Sequence changes in a minibinder designed against CopZ

The target is the copper resistance protein CopZ from Halomonas.

Target sequence: MVSNLFTTSRRWIGGLAVALLTAGHAYAQDVQVTDARVSLLPGEQPGAGYFQLYNAGDEAVILVGAESDAFENVELHVSSDQDGMAHMHAVEQVEIAPGERFAFAPKGHHLMLIGRQAALEAGDEVDVRLEFSDEQRLSVTFDVVSPAAL

Starting binder sequence: DEEERRRKFRALFFWLIQLLDFREEAEGGAALKELEKELERFIKKAKEFLEELEEEEDEEDKKMKKGIKKNLKTAKRVLEEVKREIEEEKRRRQ

This is the structural model for those sequences.
């Protein structure tokens, strides 16, 4: 006779394994990324990458770069409030403290995506690998969008 | 100093993308007023850069001039739309 202990243990372990697998995707550095999008104008102009990053871990994480096969180069940038535009400047890194939610958003930090390697339209997806100071990488799918006021 | 001009053009164009993206999120009078100010500053800086390019004759600079003129047209149109929205907001609050 099959014991109920095997059945009960297997169901509990299966449910835990599913939960751990979901957390496992999020916890390579305990970093969660949401709202990832690339805003593109028609033509060959740079794109703007935005996302929200949550550090669910107990140690700081340091974002040092990004790469995508869809672009020749991806840079971390921040907009200056003083001129807002006279010079956006590249930053070498962004530190996200434990428990911090950090936004890459219009008028703030953003990705500058340079040199499209293929035609991209609103509704497409692009993969971007976020690079951290400990040499780990996090692949994130970004939705391609157009600015509403085109 | 062609590389510096290319960097400036890229930054200027990227700045317009962010203003247009911010417009989609801007709600309420304070956000619209901030956007109006930023669009006016963009237009001023774009015109200044266009004047810097007037003496340049190479092909890259001609492409940049065309791009800046398109950006100015877009920014001016959006600025007028934002100004109308600000006036509509004032009327609704009264």
């Amino acid at each position: 006779m099959v014991s109920n202990l095997f059945t009960t243990s297997r169901r509990w372990i299966g449910g835990l394994a599913v939960a751990l697998l979901t957390a496992g995707h999020a916890y390579a550095q305990d970093v969660q990324v949401t709202d990832a999008r690339v805003s593109l104008l028609p033509g060959e102009q740079p794109g703007a990458g935005y996302f929200q990053l949550y550090n669910a871990g107990d140690e700081a994480v340091i974002l040092v770069g990004a790469e995508s096969d869809a672009f020749e180069n991806v840079e971390l940038h921040v907009s200056s409030d003083q001129d807002g535009m006279a010079h956006m400047h590249a930053v070498e890194q962004v530190e996200i403290a434990p428990g911090e939610r950090f936004a890459f958003a219009p008028k703030g930090h953003h990705l500058m995506l340079i040199g499209r390697q293929a035609a991209l339209e609103a509704g497409d997806e692009v993969d971007v690998r976020l690079e951290f100071s400990d040499e780990q990488r996090l692949s994130v799918t970004f939705d391609v969008v157009s600015p509403a006021a085109l | 100093d062609e590389e510096e001009r290319r960097r400036k053009f890229r930054a200027l164009f990227f700045w317009l993308i962010q203003l247009l993206d911010f417009r989609e999120e801007a709600e309420g009078g304070a956000a619209l007023k901030e956007l109006e100010k930023e669009l006016e500053r963009f237009i001023k800086k774009a015109k200044e850069f266009l004047e810097e390019l007037e003496e340049e004759e190479d092909e890259e600079d001609k492409k940049m001039k065309k791009g800046i003129k398109k950006n100015l047209k877009t920014a001016k149109r959006v600025l007028e739309e934002v100004k109308r929205e600000i006036e509509e907001e004032k009327r609704r609050r009264q």

All structures and outcomes described here come from computation, not from measurement.

The p.Arg23Leu/p.Glu38Arg/p.Arg77Tyr mutant is predicted to bind less well than the parent sequence, here the starting binder, and is dropped. In the parent, binder Arg77 hydrogen-bonds to the backbone of target Ala149, while binder Arg23 and Glu38 only graze target Ala149 and Lys107, respectively. The mutant cannot be placed reliably on the target, so its contacts offer no explanation.

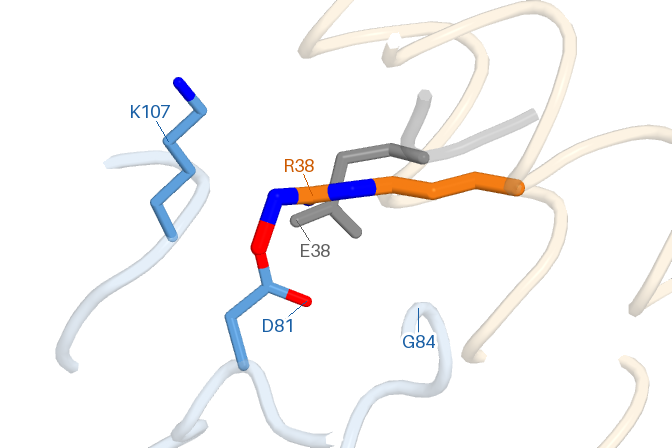
The p.Glu38Arg change, with the old side chain in gray, the new one in orange, and target Asp81, Gly84 and Lys107 in blue. These views use one predicted model apiece and draw its polar contacts as dashes; only those that persist from model to model count as bonds in the text.

The p.Gln18Ile mutant is expected to gain a great deal of affinity and becomes the parent sequence. Gln18, in binder helix 1, hydrogen-bonds to target His110 and the backbone of Lys107. Isoleucine gives up these bonds and nestles against target Tyr50, Met85, Met88, Pro106 and His110, while binder Leu19 and Phe22 gain contact with target Met85. This largely nonpolar patch appears to reward a hydrophobic side chain more than a hydrogen-bonding amide.

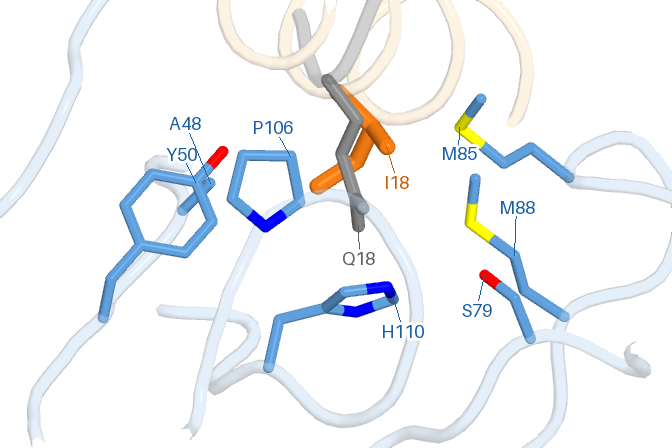
The p.Gln18Ile change among target Tyr50, Met85, Met88, Pro106 and His110.

It would seem that p.Leu19Lys leaves predicted affinity far lower, so leucine stays. The helix 1 leucine rests on target Met85, whereas lysine forms a salt bridge with target Asp81. Binder Arg10, Ile18 and Phe22 also lose contact with target Met112, Met88 and Met85, respectively. The new charge pair probably cannot repay the lost packing against these methionines.

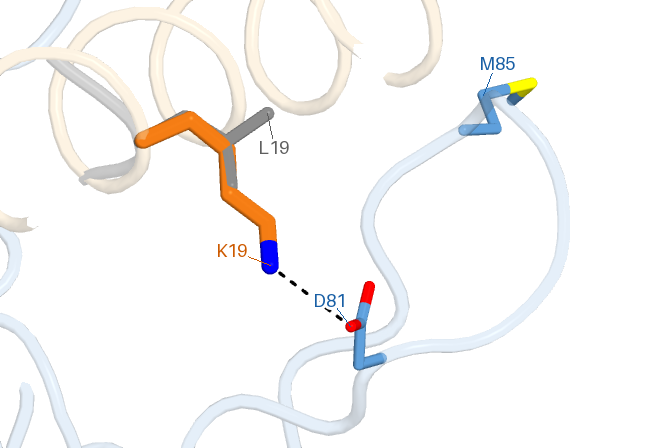
The p.Leu19Lys change beside target Asp81 and Met85.

In the model, p.Phe22Ala/p.Glu38Tyr/p.Arg41Ile/p.Val78Ser greatly weakens binding and is discarded. In the parent sequence, binder Phe22 lies against target Met85 and Lys107. From binder helix 2, Glu38 touches target Gly84 and Met85, and Arg41 hydrogen-bonds to the backbone of target Asp83; binder Val78 hardly reaches the target. Disturbed contacts along the target's Met85 loop may be responsible, but no dependable complex emerges and no single change can be blamed.

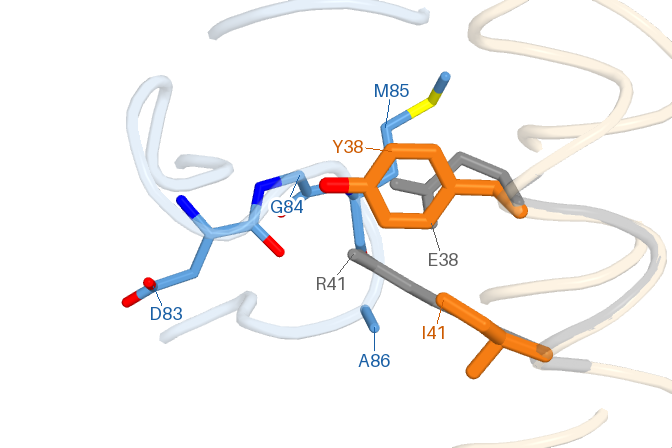
The p.Glu38Tyr/p.Arg41Ile changes, laid onto the parent's pose, near target Asp83, Gly84, Met85 and Ala86.

The p.Phe13Tyr/p.Phe14Val/p.Lys45Ser mutant outperforms the parent sequence in computed binding and replaces it. In binder helix 1, Tyr13 retains the ring's contacts with target Leu41 and Gln45 and adds Pro46. Binder Val14 touches only target Pro46 and Met112, where phenylalanine also reached such residues as Ala48, Met88 and His110. Neither side chain at binder position 45 engages the target consistently. A smaller residue at position 14 may let the helix sit more comfortably, although the changes are not tested separately.

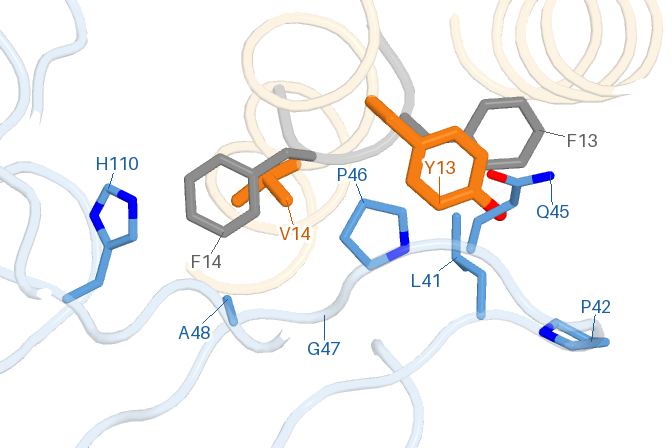
The p.Phe13Tyr/p.Phe14Val changes with target Leu41, Gln45, Pro46, Ala48 and His110.

The p.Arg10Gln/p.Ala11Glu/p.Leu16Phe/p.Glu24Asp mutant is predicted to gain affinity and is carried forward. All four changes lie in binder helix 1. Gln10 keeps arginine's contacts with target Pro46 and Ile114 but not Met112, and Glu11 meets target Met88 where alanine met Met85. Phe16 reaches target Leu41 and Leu150, whereas leucine had no stable partner. Asp24 preserves a hydrogen bond to the backbone of target Ala148 and adds one to that of Ala149. Binder Arg7 also gains a salt bridge with target Glu75. Both the added nonpolar cover and the polar bonds plausibly contribute.

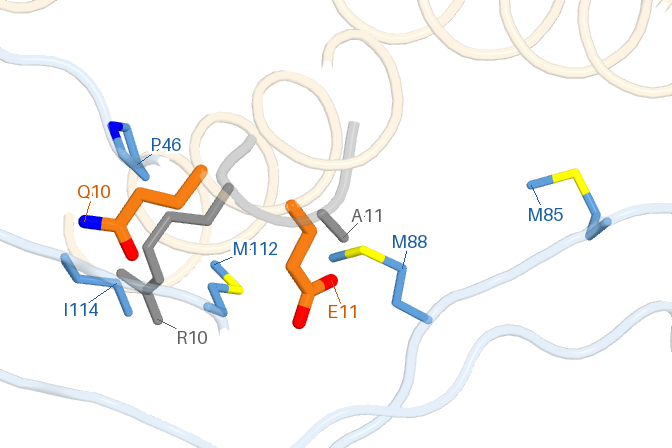
The p.Arg10Gln/p.Ala11Glu changes with target Pro46, Met85, Met88, Met112 and Ile114.

The p.Arg41Gly change appears to leave modelled affinity about where it was and is not adopted. By now this helix 2 arginine only brushes target Asp81 and Gly84, so little is presumably lost with glycine, which makes no lasting contact.

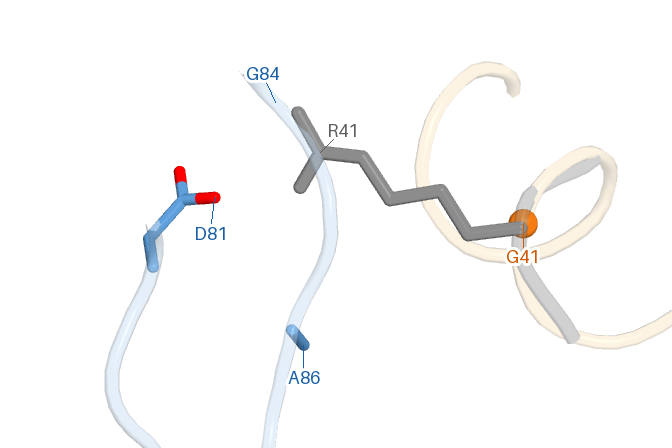
The p.Arg41Gly change near target Asp81, Gly84 and Ala86.

The reversion p.Ile18Gln weakens predicted binding, and isoleucine is retained. Glutamine hydrogen-bonds to target Ser79 and His110 but loses isoleucine's contact with target Pro106. As before, hydrogen bonds here seem not to offset the cost of burying a polar group.

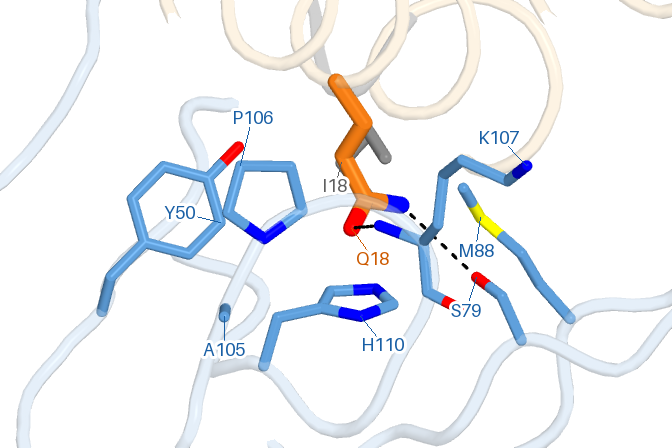
The p.Ile18Gln change among target Tyr50, Ser79, Pro106 and His110.

Computed binding of the p.Tyr13Ser mutant parallels that of the parent sequence, which is kept. Serine loses the ring's packing against target Leu41 and Gln45, but hydrogen-bonds to Gln45 and still touches Pro46. Binder Asn71 also gains a hydrogen bond to target Gln45, so polar contacts may compensate for the missing ring.

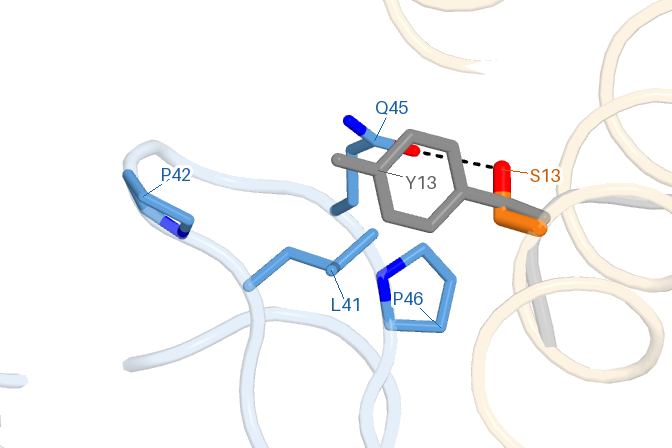
The p.Tyr13Ser change beside target Leu41, Pro42, Gln45 and Pro46.

The p.Arg7Asn/p.Phe22Val/p.Asp24Phe/p.Arg77His mutant is expected to lose much affinity and is set aside. Binder Asn7 lacks the salt bridge to target Glu75, and binder His77 lacks the hydrogen bond to target Ala149. Binder Phe24 still touches target Ala148, but its ring cannot make aspartate's hydrogen bonds to the backbone there. Binder Val22 keeps contact with target Lys107 and adds Pro106. The combined loss of polar anchors is a likely cause.

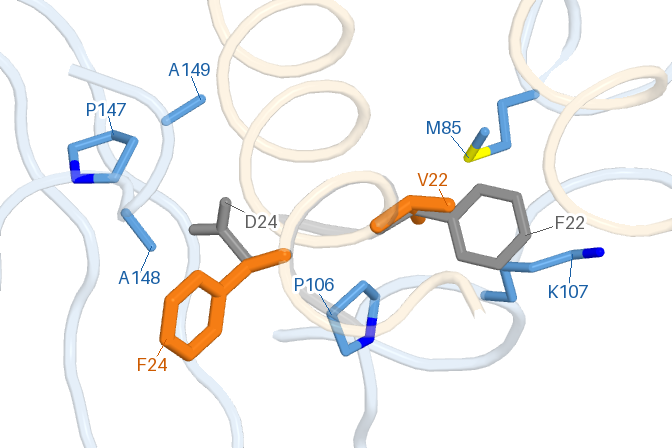
The p.Phe22Val/p.Asp24Phe changes with target Pro106, Lys107, Ala148 and Ala149.

It would seem that p.Gln10Tyr/p.Phe22Tyr/p.Arg41Gly/p.Glu55Gly leaves predicted affinity essentially unchanged, and the parent sequence stands. Like the residues they replace, binder Tyr10 lies against target Pro46 and Ile114, and binder Tyr22 against target Lys107. The glycines, in helix 2 and a loop, replace side chains with little or no target contact, which is consistent with the neutral result.

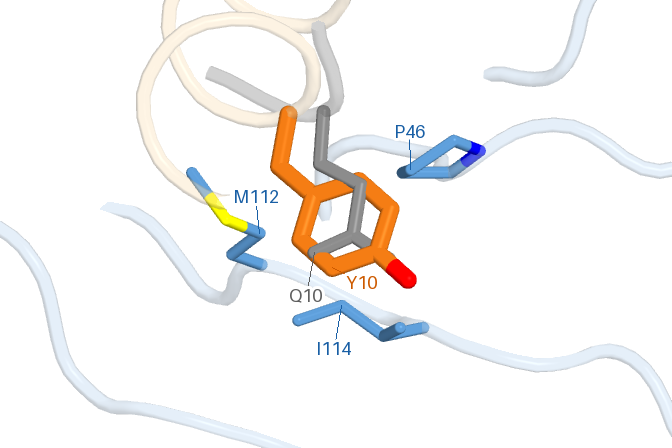
The p.Gln10Tyr change with target Pro46, Met112 and Ile114.

Together, p.Leu20Phe/p.Glu25Gln/p.Glu34Gln weaken modelled binding and are rejected. Binder Leu20 spans target Pro147, Ala149 and Leu150, whereas phenylalanine reaches only Leu150, and binder Asp24 loses its hydrogen bonds to the neighboring target backbone. The neutral glutamines at binder positions 25 and 34 forfeit salt bridges with target Arg37 and Lys107, respectively, although a hydrogen bond to Lys107 takes the place of one. Poorer fit, weaker charge pairing or both could account for the decline.

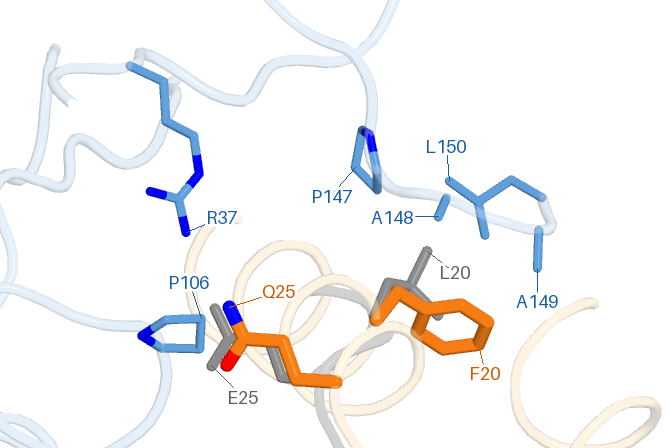
The p.Leu20Phe/p.Glu25Gln changes with target Arg37, Pro106, Pro147, Ala149 and Leu150.

The p.Arg41Gly/p.Glu48Lys/p.Thr74Ile mutant roughly matches the parent sequence in predicted binding and is not taken further. Binder position 41 again gives up only marginal contacts, position 48 has no regular target partner with either charge, and position 74, in helix 3, just skims target Leu150 before and after. All three appear peripheral.

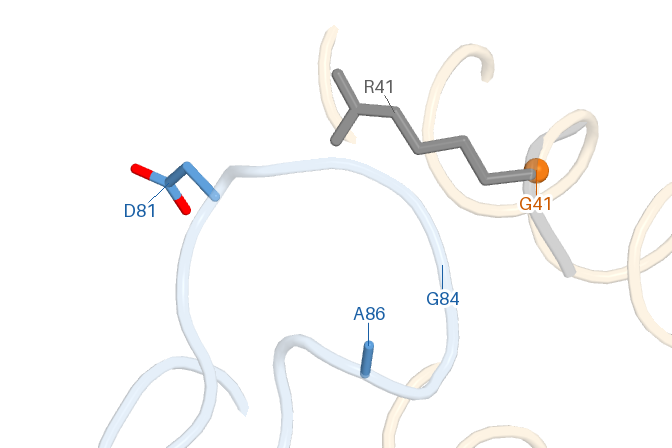
The p.Arg41Gly change in this mutant, with target Asp81, Gly84 and Ala86.

The p.Phe22Met change has no appreciable effect on computed binding, and phenylalanine stays. Methionine leans on target Pro106 instead of Lys107, while binder Glu34 gains packing against that lysine. A flexible hydrophobic side chain can apparently stand in for the ring.

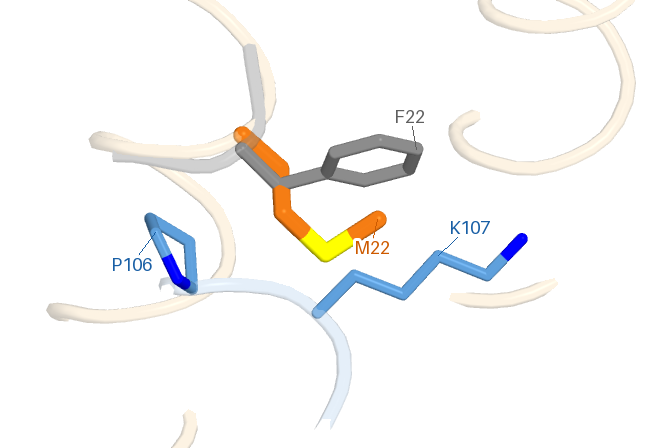
The p.Phe22Met change beside target Pro106 and Lys107.

The p.Glu38Ser mutant is expected to keep about the affinity of the parent sequence and does not replace it. The helix 2 glutamate forms a salt bridge with target Lys107 but also sits near the like charge of target Asp81. Serine, which scarcely reaches Asp81, removes both the attraction and the repulsion, and the two effects may cancel.

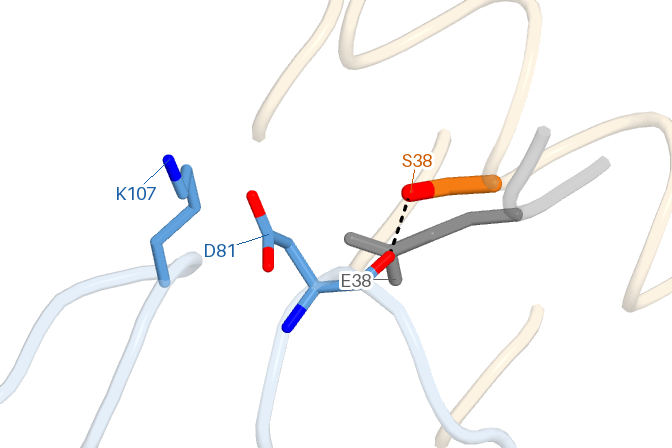
The p.Glu38Ser change beside target Asp81 and Lys107.

The best design overall carries p.Arg10Gln/p.Ala11Glu/p.Phe13Tyr/p.Phe14Val/p.Leu16Phe/p.Gln18Ile/p.Glu24Asp. It is predicted to bind far better than the starting binder, with a confidently modelled interface.

Final binder sequence: DEEERRRKFQELYVWFIILLDFRDEAEGGAALKELEKELERFIKSAKEFLEELEEEEDEEDKKMKKGIKKNLKTAKRVLEEVKREIEEEKRRRQ

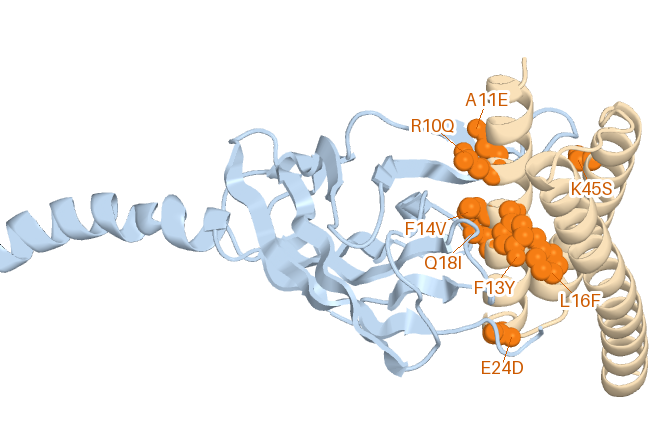
The final complex, with the target in pale blue, the binder in pale orange, and side chains that differ from the start as orange spheres.

Against CopZ, the predictions favor a binder whose first helix presents a hydrophobic face bordered by polar anchors. The firmest evidence, from single changes, supports isoleucine over glutamine at binder position 18, against target Pro106 and His110, and leucine over lysine at position 19. Grouped changes suggest a compact binder Val14 over target Met112, an aromatic Phe16 against target Leu41 and Leu150, and Leu20 along the target's C-terminal residues.

The favored polar anchors, also inferred from grouped changes, are binder Asp24 and Arg77, which hydrogen-bond to the target's C-terminal backbone, and binder Arg7, Glu25 and Glu34, which pair with target Glu75, Arg37 and Lys107, respectively. Binder Asp21 hydrogen-bonds to target Ser39 and Tyr50 but is never varied. There is latitude at binder positions 10 (glutamine or tyrosine), 13 (tyrosine or serine), 22 (phenylalanine, tyrosine or methionine), 38 (glutamate or serine) and 41 (arginine or glycine). The predictions argue against polar or charged replacements at positions 18 and 19, against removing several anchors at once and, less certainly, against a bulky ring at position 20.